Scientist: The target is a DZANK-type domain-containing protein from Lachnoclostridium sp. An131.

Target sequence: MCCKNCGASLGAGAKFCSQCGAPVNAGAETKKYCRNCHSELEPGALFCPECGYRVVEEPEPSNPDSSILEPQNEAKLLGQAEGPFACRMQGTENLSEFGLSLLIYEERLELWKGIREQNPRLIIQMRDISLVQNRKVNALTNGCILLLMKNGEKISLNYTSGSTNLQAENAAALIRSCLG

Starting minibinder: SRARDILEALFEYYGVENEEARRIAYEIVDEYGLTGEQAVEFFKMMLDFYEDMSPEKLREFLREFAEYLKR

In silico complex, binder last:
């Protein structure tokens, strides 16, 4: 008798698969429901057919196919700083928001207002950055990661908490190591 | 309030003469009930950004920051 969940051989009279821990499928199969939409799932389903939500009960097998343009290959995260930061671009008010986190990749920076958004609020290419500096928080001034762009523009990531000083220093150092 | 008194002193010390920015700062400090310590942080953030924003953007920005301070 083979386990219907993982295909492993089962011992006689086994109540559970020794390989995956699933109950033996000889009429003891329990109904499962999607955690996202509450639709009934087919036994052994990896994804909900109604909403596409991944069934989290099993770990994923290794990817059978890599995407042709894999985010993992181009988007290796080197480091991050939660901040929160306020981004300032001189001469524009479009990124006058607080609560941004900084993600650092080899080829770019991303500023995110929450990791559940579909897109970062700003993408900054490493090749466009000429210089990075950090000024720590003190009693009378905010901290600031300053990015001097090759076109002469300035982008600053402002923060107010002394507890962010270390994050900001490490981020500036990491960015600096990525500059050519 | 203590927060307003602190803002007044800091506006005078740093020479912030933009009356609309000052009015916005006072309104938001009162709206969110910021403490004296929070008022200092609030002022420092306002000082960095107020010259580059329209009054409408400044108000929106400072409200978001005030909510962060109250968390």
């Amino acid at each position: 008798m083979c386990c219907k969940n993982c295909g492993a051989s089962l011992g006689a009279g086994a109540k559970f698969c020794s390989q995956c821990g699933a109950p033996v499928n000889a009429g003891a199969e329990t109904k499962k429901y999607c955690r996202n939409c509450h639709s009934e799932l087919e036994p052994g389903a990896l994804f909900c057919p109604e909403c596409g939500y991944r069934v989290v009960e099993e770990p994923e097998p290794s990817n059978p196919d890599s995407s042709i343009l894999e985010p993992q290959n181009e988007a290796k995260l080197l480091g991050q700083a939660e901040g929160p930061f306020a981004c300032r671009m001189q001469g524009t008010e479009n990124l006058s928001e607080f609560g941004l986190s900084l993600l650092i990749y080899e080829e770019r920076l991303e500023l995110w207002k929450g990791i559940r958004e579909q897109n970062p609020r700003l993408i900054i290419q490493m090749r466009d950055i000429s210089l990075v500096q950090n000024r720590k928080v003190n009693a009378l001034t905010n901290g600031c990661i300053l990015l001097l762009m090759k076109n002469g523009e300035k982008i600053s990531l402002n923060y107010t908490s002394g507890s962010t000083n270390l994050q900001a220093e490490n981020a500036a150092a990491l960015i600096r190591s990525c500059l050519g | 309030s203590r927060a307003r008194d602190i803002l007044e002193a800091l506006f005078e010390y740093y020479g912030v003469e933009n009356e609309e920015a000052r009015r916005i700062a006072y309104e938001i400090v009162d709206e969110y009930g910021l403490t004296g310590e929070q008022a200092v942080e609030f002022f420092k953030m306002m000082l960095d950004f107020y010259e580059d924003m329209s009054p409408e953007k400044l108000r929106e920005f400072l409200r978001e920051f005030a909510e962060y301070l109250k968390r």

Nothing here is measured: every structure and outcome comes from a structure prediction model.

The first step changes the binder with D52N, F61S and F65Y. What happens?

Colleague: The modelled interaction gets much weaker, and the starting design remains the template. There, the binder's loop residue Asp52 forms a salt bridge with target Arg88. On binder helix 4, Phe61 rests against target Ala86, Ser96 and Glu97, and Phe65 against Phe98 and Thr160. The variant has no reliable placement. It loses a charge and a large ring and gains a hydroxyl, and any of these could be responsible.

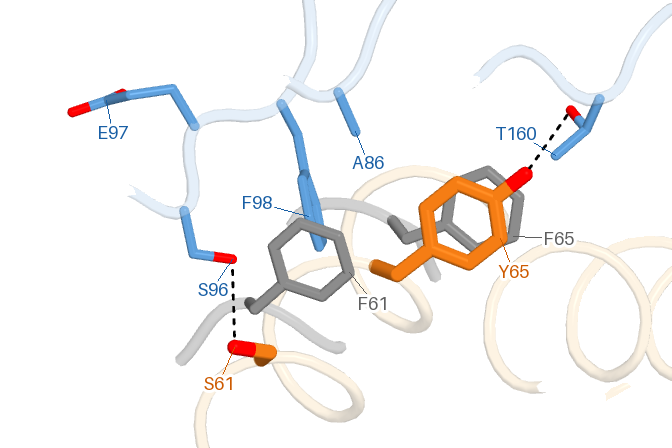
F61S and F65Y near target Ala86, Ser96, Glu97, Phe98 and Thr160, with old side chains gray, new ones orange and target residues blue. Here and below, any dashes link polar atoms that lie close in one sampled model; the text counts only contacts that most of the models share.

Scientist: What about K44Y, K57R and F65I?

Colleague: They are strongly disfavored by the calculation. In the template, Lys44 on helix 3 hydrogen-bonds to the backbone of target Asn138 and lies along Thr141 and Asn142, while Lys57 on helix 4 touches target Glu93. The variant cannot be positioned with confidence. A rigid tyrosine may be a poor stand-in for flexible lysine, but Arg57 and the loss of the Phe65 ring are suspects too.

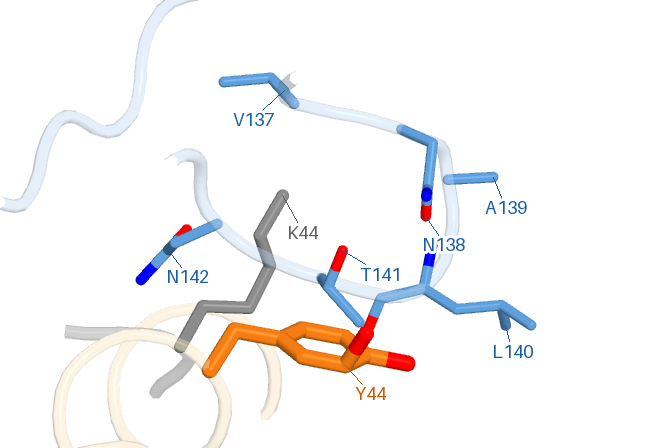
K44Y beside the target stretch from Val137 to Asn142.

Scientist: And F61Q with Y68M?

Colleague: That pair is predicted to destabilize the complex severely. The binder's Tyr68, further along helix 4, normally sits against target Pro84 and Phe98. Two aromatic rings disappear from the same face of the helix, and no convincing arrangement emerges. Flexible side chains may cover this surface less well.

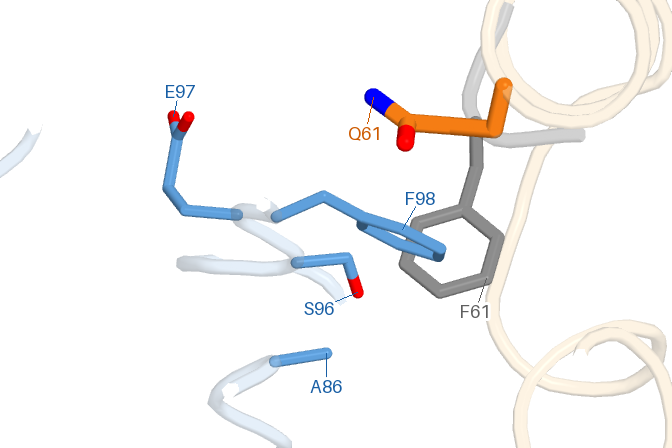
F61Q with target Ala86, Ser96, Glu97 and Phe98.

Scientist: How do K44H, E64I and Y68N fare?

Colleague: They underperform badly in silico, leaving the binder's position uncertain. The template's Glu64, on helix 4, pairs with target Lys113 and touches Phe98. Isoleucine cannot make that salt bridge, asparagine lacks the ring of Tyr68, and histidine has less reach than Lys44. These possible costs cannot be separated.

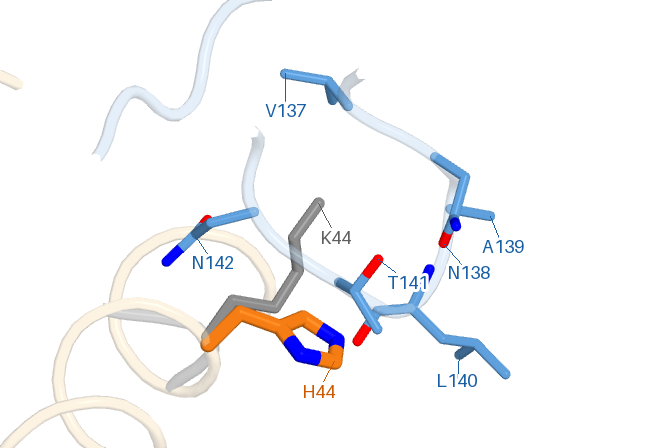
K44H near target Val137 to Asn142, with the variant laid onto the template's pose.

Scientist: What comes of K44R, F49M and K57N?

Colleague: The modelled interaction gets much stronger, and this becomes the template. Arg44 hydrogen-bonds to the backbone of target Ala139 in place of Asn138. On helix 3, Phe49 lay against target Ala86, Cys87, Arg88 and Asn158. Met49 keeps Ala86 and Arg88 and adds Asn94, through both packing and a backbone hydrogen bond. Asn57 hydrogen-bonds to target Glu93 and also touches Ser96.

Elsewhere, binder Asp52 gains a backbone-to-backbone hydrogen bond with Asn94 and binder Glu41 meets Thr160, though binder Glu64 stops packing against Phe98. The binder seems to settle more snugly against the target loop around Asn94, but the three changes share the credit.

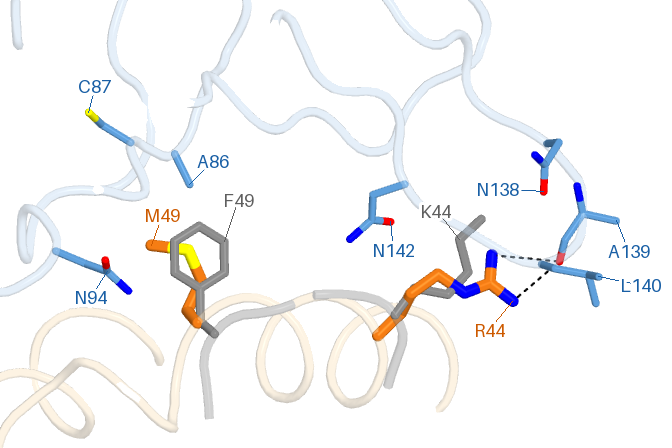
K44R and F49M among target Ala86, Cys87, Asn94, Asn138, Ala139, Leu140 and Asn142.

Scientist: Next, R44Q, E60N and E64D?

Colleague: The calculation heavily disfavors them and finds no dependable pose. Binder Glu60, on helix 4, has no consistent contact to lose, but Arg44 bonds to target Ala139, and Glu64 reaches both Lys113 and the Phe98 backbone. All three replacements are shorter, and Gln44 also lacks arginine's charge, so lost reach is one plausible explanation.

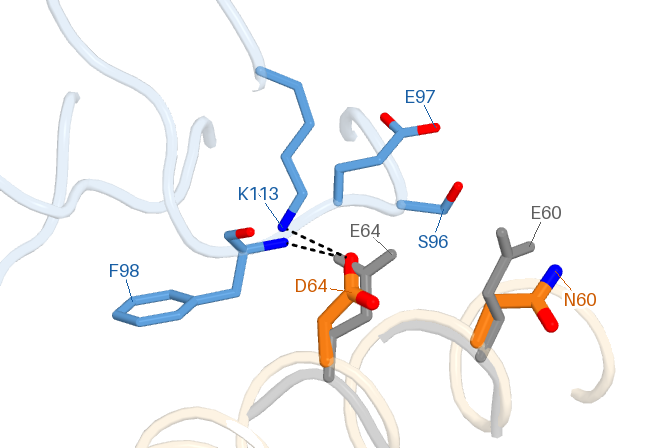
E64D and E60N near target Ser96, Glu97, Phe98 and Lys113.

Scientist: What does E41Q do alone?

Colleague: The predicted stability is essentially unchanged, and the template keeps Glu41. That helix 3 residue hydrogen-bonds to target Thr160, which glutamine only grazes. The salt bridge from binder Asp52 to target Arg88 also disappears, so neither contact seems essential here.

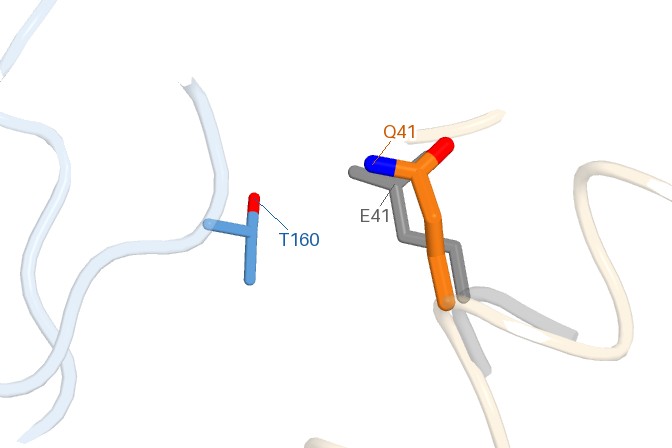
E41Q beside target Thr160.

Scientist: And N57H together with Y68W?

Colleague: The modelled interaction weakens sharply. Trp68 meets the same target residues as tyrosine, Pro84 and Phe98. His57 still touches target Glu93 and Ser96, but its hydrogen bond moves from Glu93 to the Ser96 backbone. The binder loop also loses two backbone hydrogen bonds, from Asp52 to Asn94 and from Ser54 to Glu93. Either bulkier side chain could be nudging that loop out of alignment.

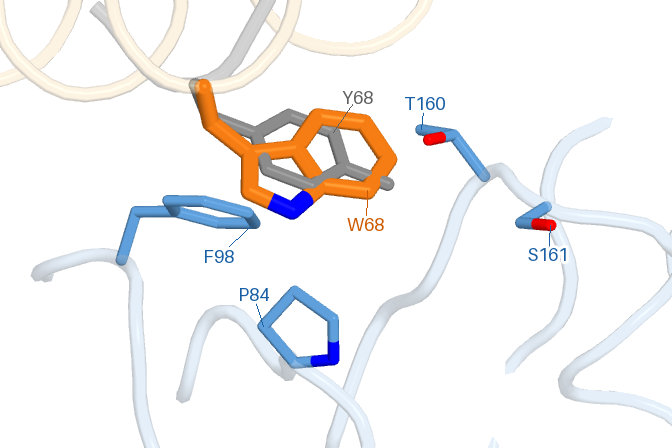
Y68W with target Pro84, Phe98, Thr160 and Ser161.

Scientist: How about S54I?

Colleague: It underperforms in silico by a wide margin. Ser54, in the loop between binder helices 3 and 4, hydrogen-bonds to target Glu93 through both its backbone and its side chain. Isoleucine keeps no lasting contact. It has no hydroxyl to offer, and its branched bulk probably hinders the backbone's approach as well.

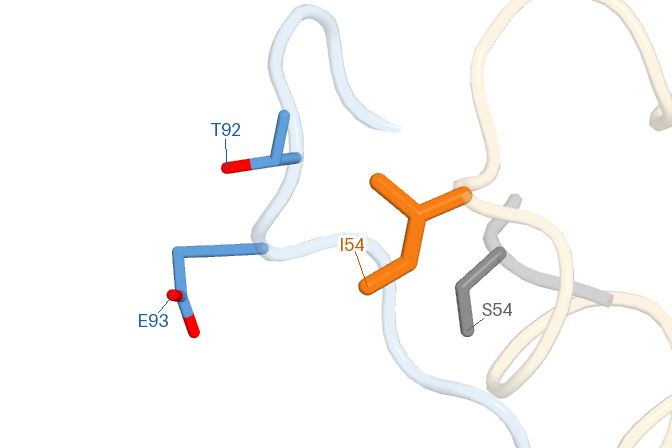
S54I next to target Thr92 and Glu93.

Scientist: What does D52E give?

Colleague: It is predicted to stabilize the complex, and it joins the template. Glu52 keeps the backbone hydrogen bond to target Asn94 but gives up aspartate's salt bridge with Arg88. The contacts don't explain the gain, although they again suggest that this bridge is dispensable.

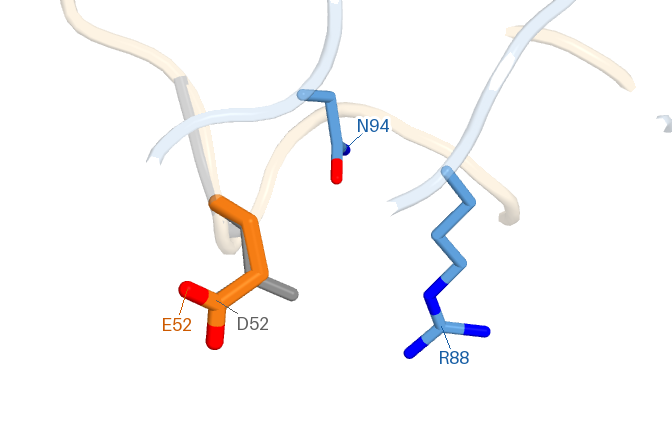
D52E near target Arg88 and Asn94.

Scientist: And E52N with Y68A?

Colleague: These are strongly disfavored, and the model cannot settle on a placement. Asn52 drops the charge in the binder loop, while Ala68 removes the ring that covers target Pro84 and Phe98. Exposing that nonpolar patch could be costly, but this step doesn't isolate it.

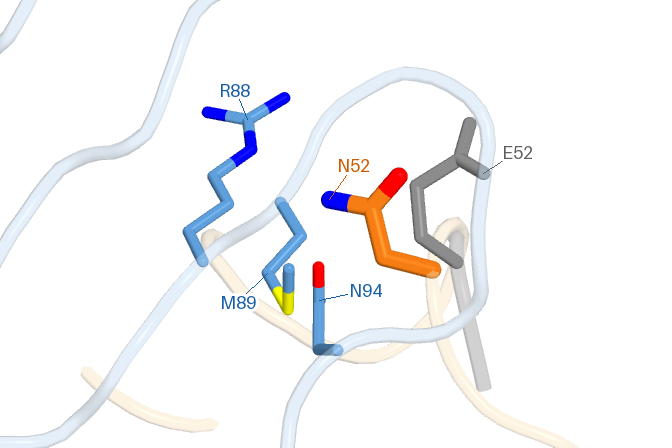
E52N near target Arg88, Met89 and Asn94, with the variant laid onto the template's pose.

Scientist: What if the only change is E52L?

Colleague: The modelled interaction gets weaker, so Glu52 stays. Leucine preserves the backbone bond to target Asn94, but binder Ser54 loses a hydrogen bond to Glu93, and binder Asn57 no longer packs against that same residue. The side chain at 52 may therefore influence how its neighbors meet the target.

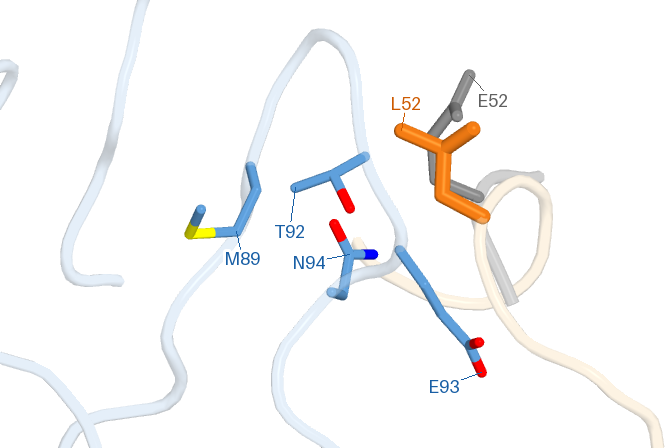
E52L with target Met89, Thr92, Glu93 and Asn94.

Scientist: How does E52N do alongside M53R?

Colleague: A large destabilization is predicted. Asn52 loses the backbone bond to target Asn94 and merely brushes that loop. The binder's Met53 lay against Asn94 and Ser96, whereas Arg53 keeps Asn94 and hydrogen-bonds to the backbone of target Leu95. Binder Glu51 gains a salt bridge with Arg88, and binder Met49 gains Asn158 but lets go of Asn94. The new contacts apparently cannot make up for the looser hold on Asn94.

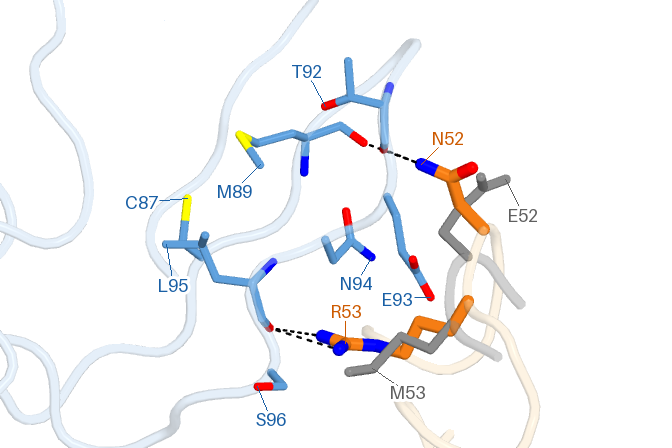
M53R and E52N near target Cys87, Met89 and Thr92 to Ser96.

Scientist: What about D5E, R44K and M49F?

Colleague: They greatly underperform in silico, with no trustworthy pose. Asp5, on binder helix 1, has no regular contact with the target. The other two changes restore starting residues, replacing the Arg44 that lies along target Ala139 to Asn142 and the Met49 that meets Asn94. Lysine and phenylalanine did allow a defined complex at the start, so their effect may depend on the changes around them.

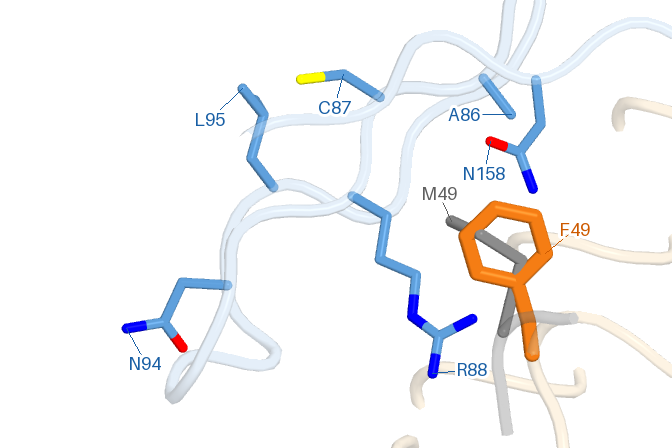
M49F among target Ala86, Cys87, Arg88, Asn94, Leu95 and Asn158.

Scientist: And F61V by itself?

Colleague: The modelled interaction becomes far weaker, and the binder has no well-defined position. In the template, Phe61 spans target Ala86, Ser96, Glu97 and Phe98. Valine is hydrophobic too, but probably too small to bridge them, and it is less suited to a helix. A need for the broad ring also fits the earlier steps containing serine or glutamine here.

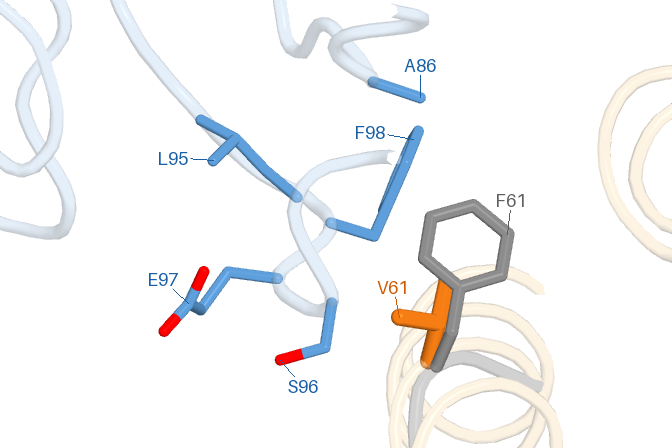
F61V near target Ala86 and Leu95 to Phe98, with the variant laid onto the template's pose.

Scientist: What follows from D48G, E60R and F65L?

Colleague: The calculation disfavors them by a long way and gives no credible placement. The binder's Asp48, on helix 3, hydrogen-bonds to target Asn142 and Asn158. Glycine cannot make those side-chain bonds and tends to loosen helices. Leu65 removes the ring against target Phe98 and Thr160, and Arg60 reverses the charge of a residue that only skims Ser96. The blame can't be assigned to just one.

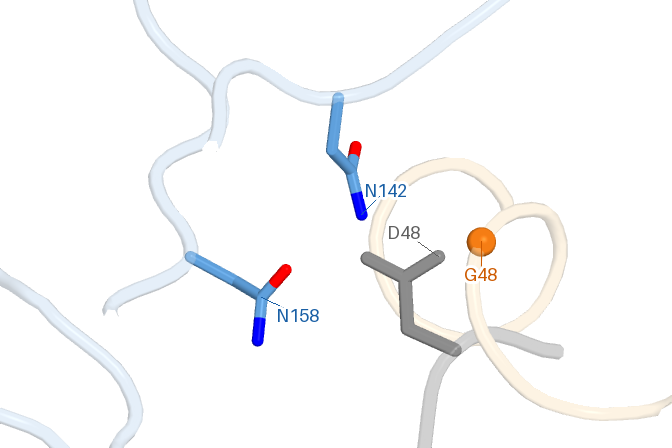
D48G with target Asn142 and Asn158.

Scientist: How do N18D and E60Q turn out?

Colleague: Together they outperform the template in silico, and both are carried forward. Position 18, in a binder loop, makes no stable target contact with either residue. Gln60 turns glutamate's faint touch on target Ser96 into a hydrogen bond. Its neutral amide may also be more comfortable near target Glu97. That makes E60Q the likelier contributor, though an indirect effect of N18D remains possible.

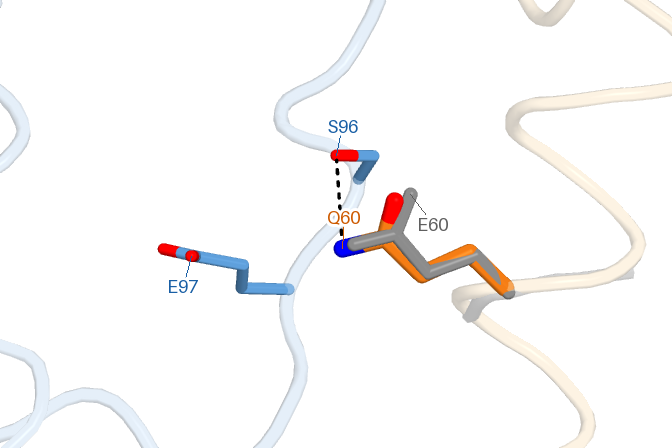
E60Q beside target Ser96 and Glu97.

Scientist: And E52D with N57E?

Colleague: They are predicted to destabilize the complex greatly, leaving its arrangement unresolved. In the template, Glu52 bonds to the backbone of target Asn94, and Asn57 to target Glu93. Aspartate at 52 made that same backbone bond earlier, so I suspect Glu57 more, since it would set one negative charge beside another. The pair doesn't prove it.

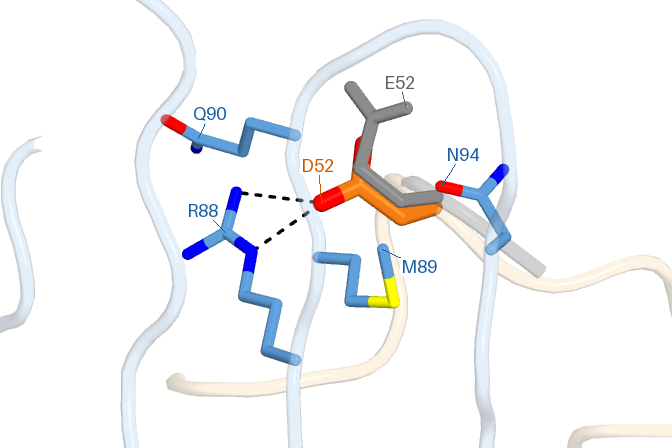
E52D near target Arg88, Met89, Gln90 and Asn94.

Scientist: Which design comes out best overall?

Colleague: The one carrying N18D, K44R, F49M, D52E, K57N and E60Q. Its modelled interaction is much stronger than the starting design's, and its interface is predicted with confidence.

Final sequence: SRARDILEALFEYYGVEDEEARRIAYEIVDEYGLTGEQAVEFFRMMLDMYEEMSPENLRQFLREFAEYLKR

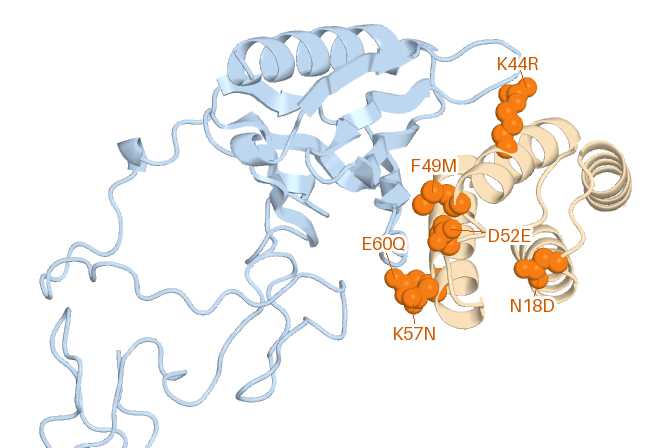
The whole final complex, with the target pale blue, the binder pale orange and side chains that differ from the start as orange spheres.

Scientist: So what does this target want from a binder?

Colleague: The predictions favor a close fit to the target loop from Glu93 to Ser96. The binder supplies it with small polar side chains at Ser54 and Asn57, flexible nonpolar ones at Met49 and Met53, glutamate at 52, and an amide at Gln60. Backbone hydrogen bonds to target Asn94 appear to count for more than a salt bridge to Arg88.

Around target Pro84, Ala86 and Phe98, they favor nonpolar cover from the binder's Met45, Phe61, Phe65 and Tyr68, with the clearest evidence for the ring at 61. On the polar side, the favored design has the long Arg44 reaching the backbone of target Ala139 and Leu140, Asp48 bonding to Asn142 and Asn158, and Glu64 pairing with Lys113. Binder position 41 tolerates either glutamate or glutamine.

The calculation argues against shrinking Phe61 and against branched hydrophobic residues at 52 or 54. More tentatively, because those changes came in groups, it disfavors removing the other helix 4 rings, shortening the side chains at 44, 48 or 64, and placing an acid at 57 beside the target's Glu93.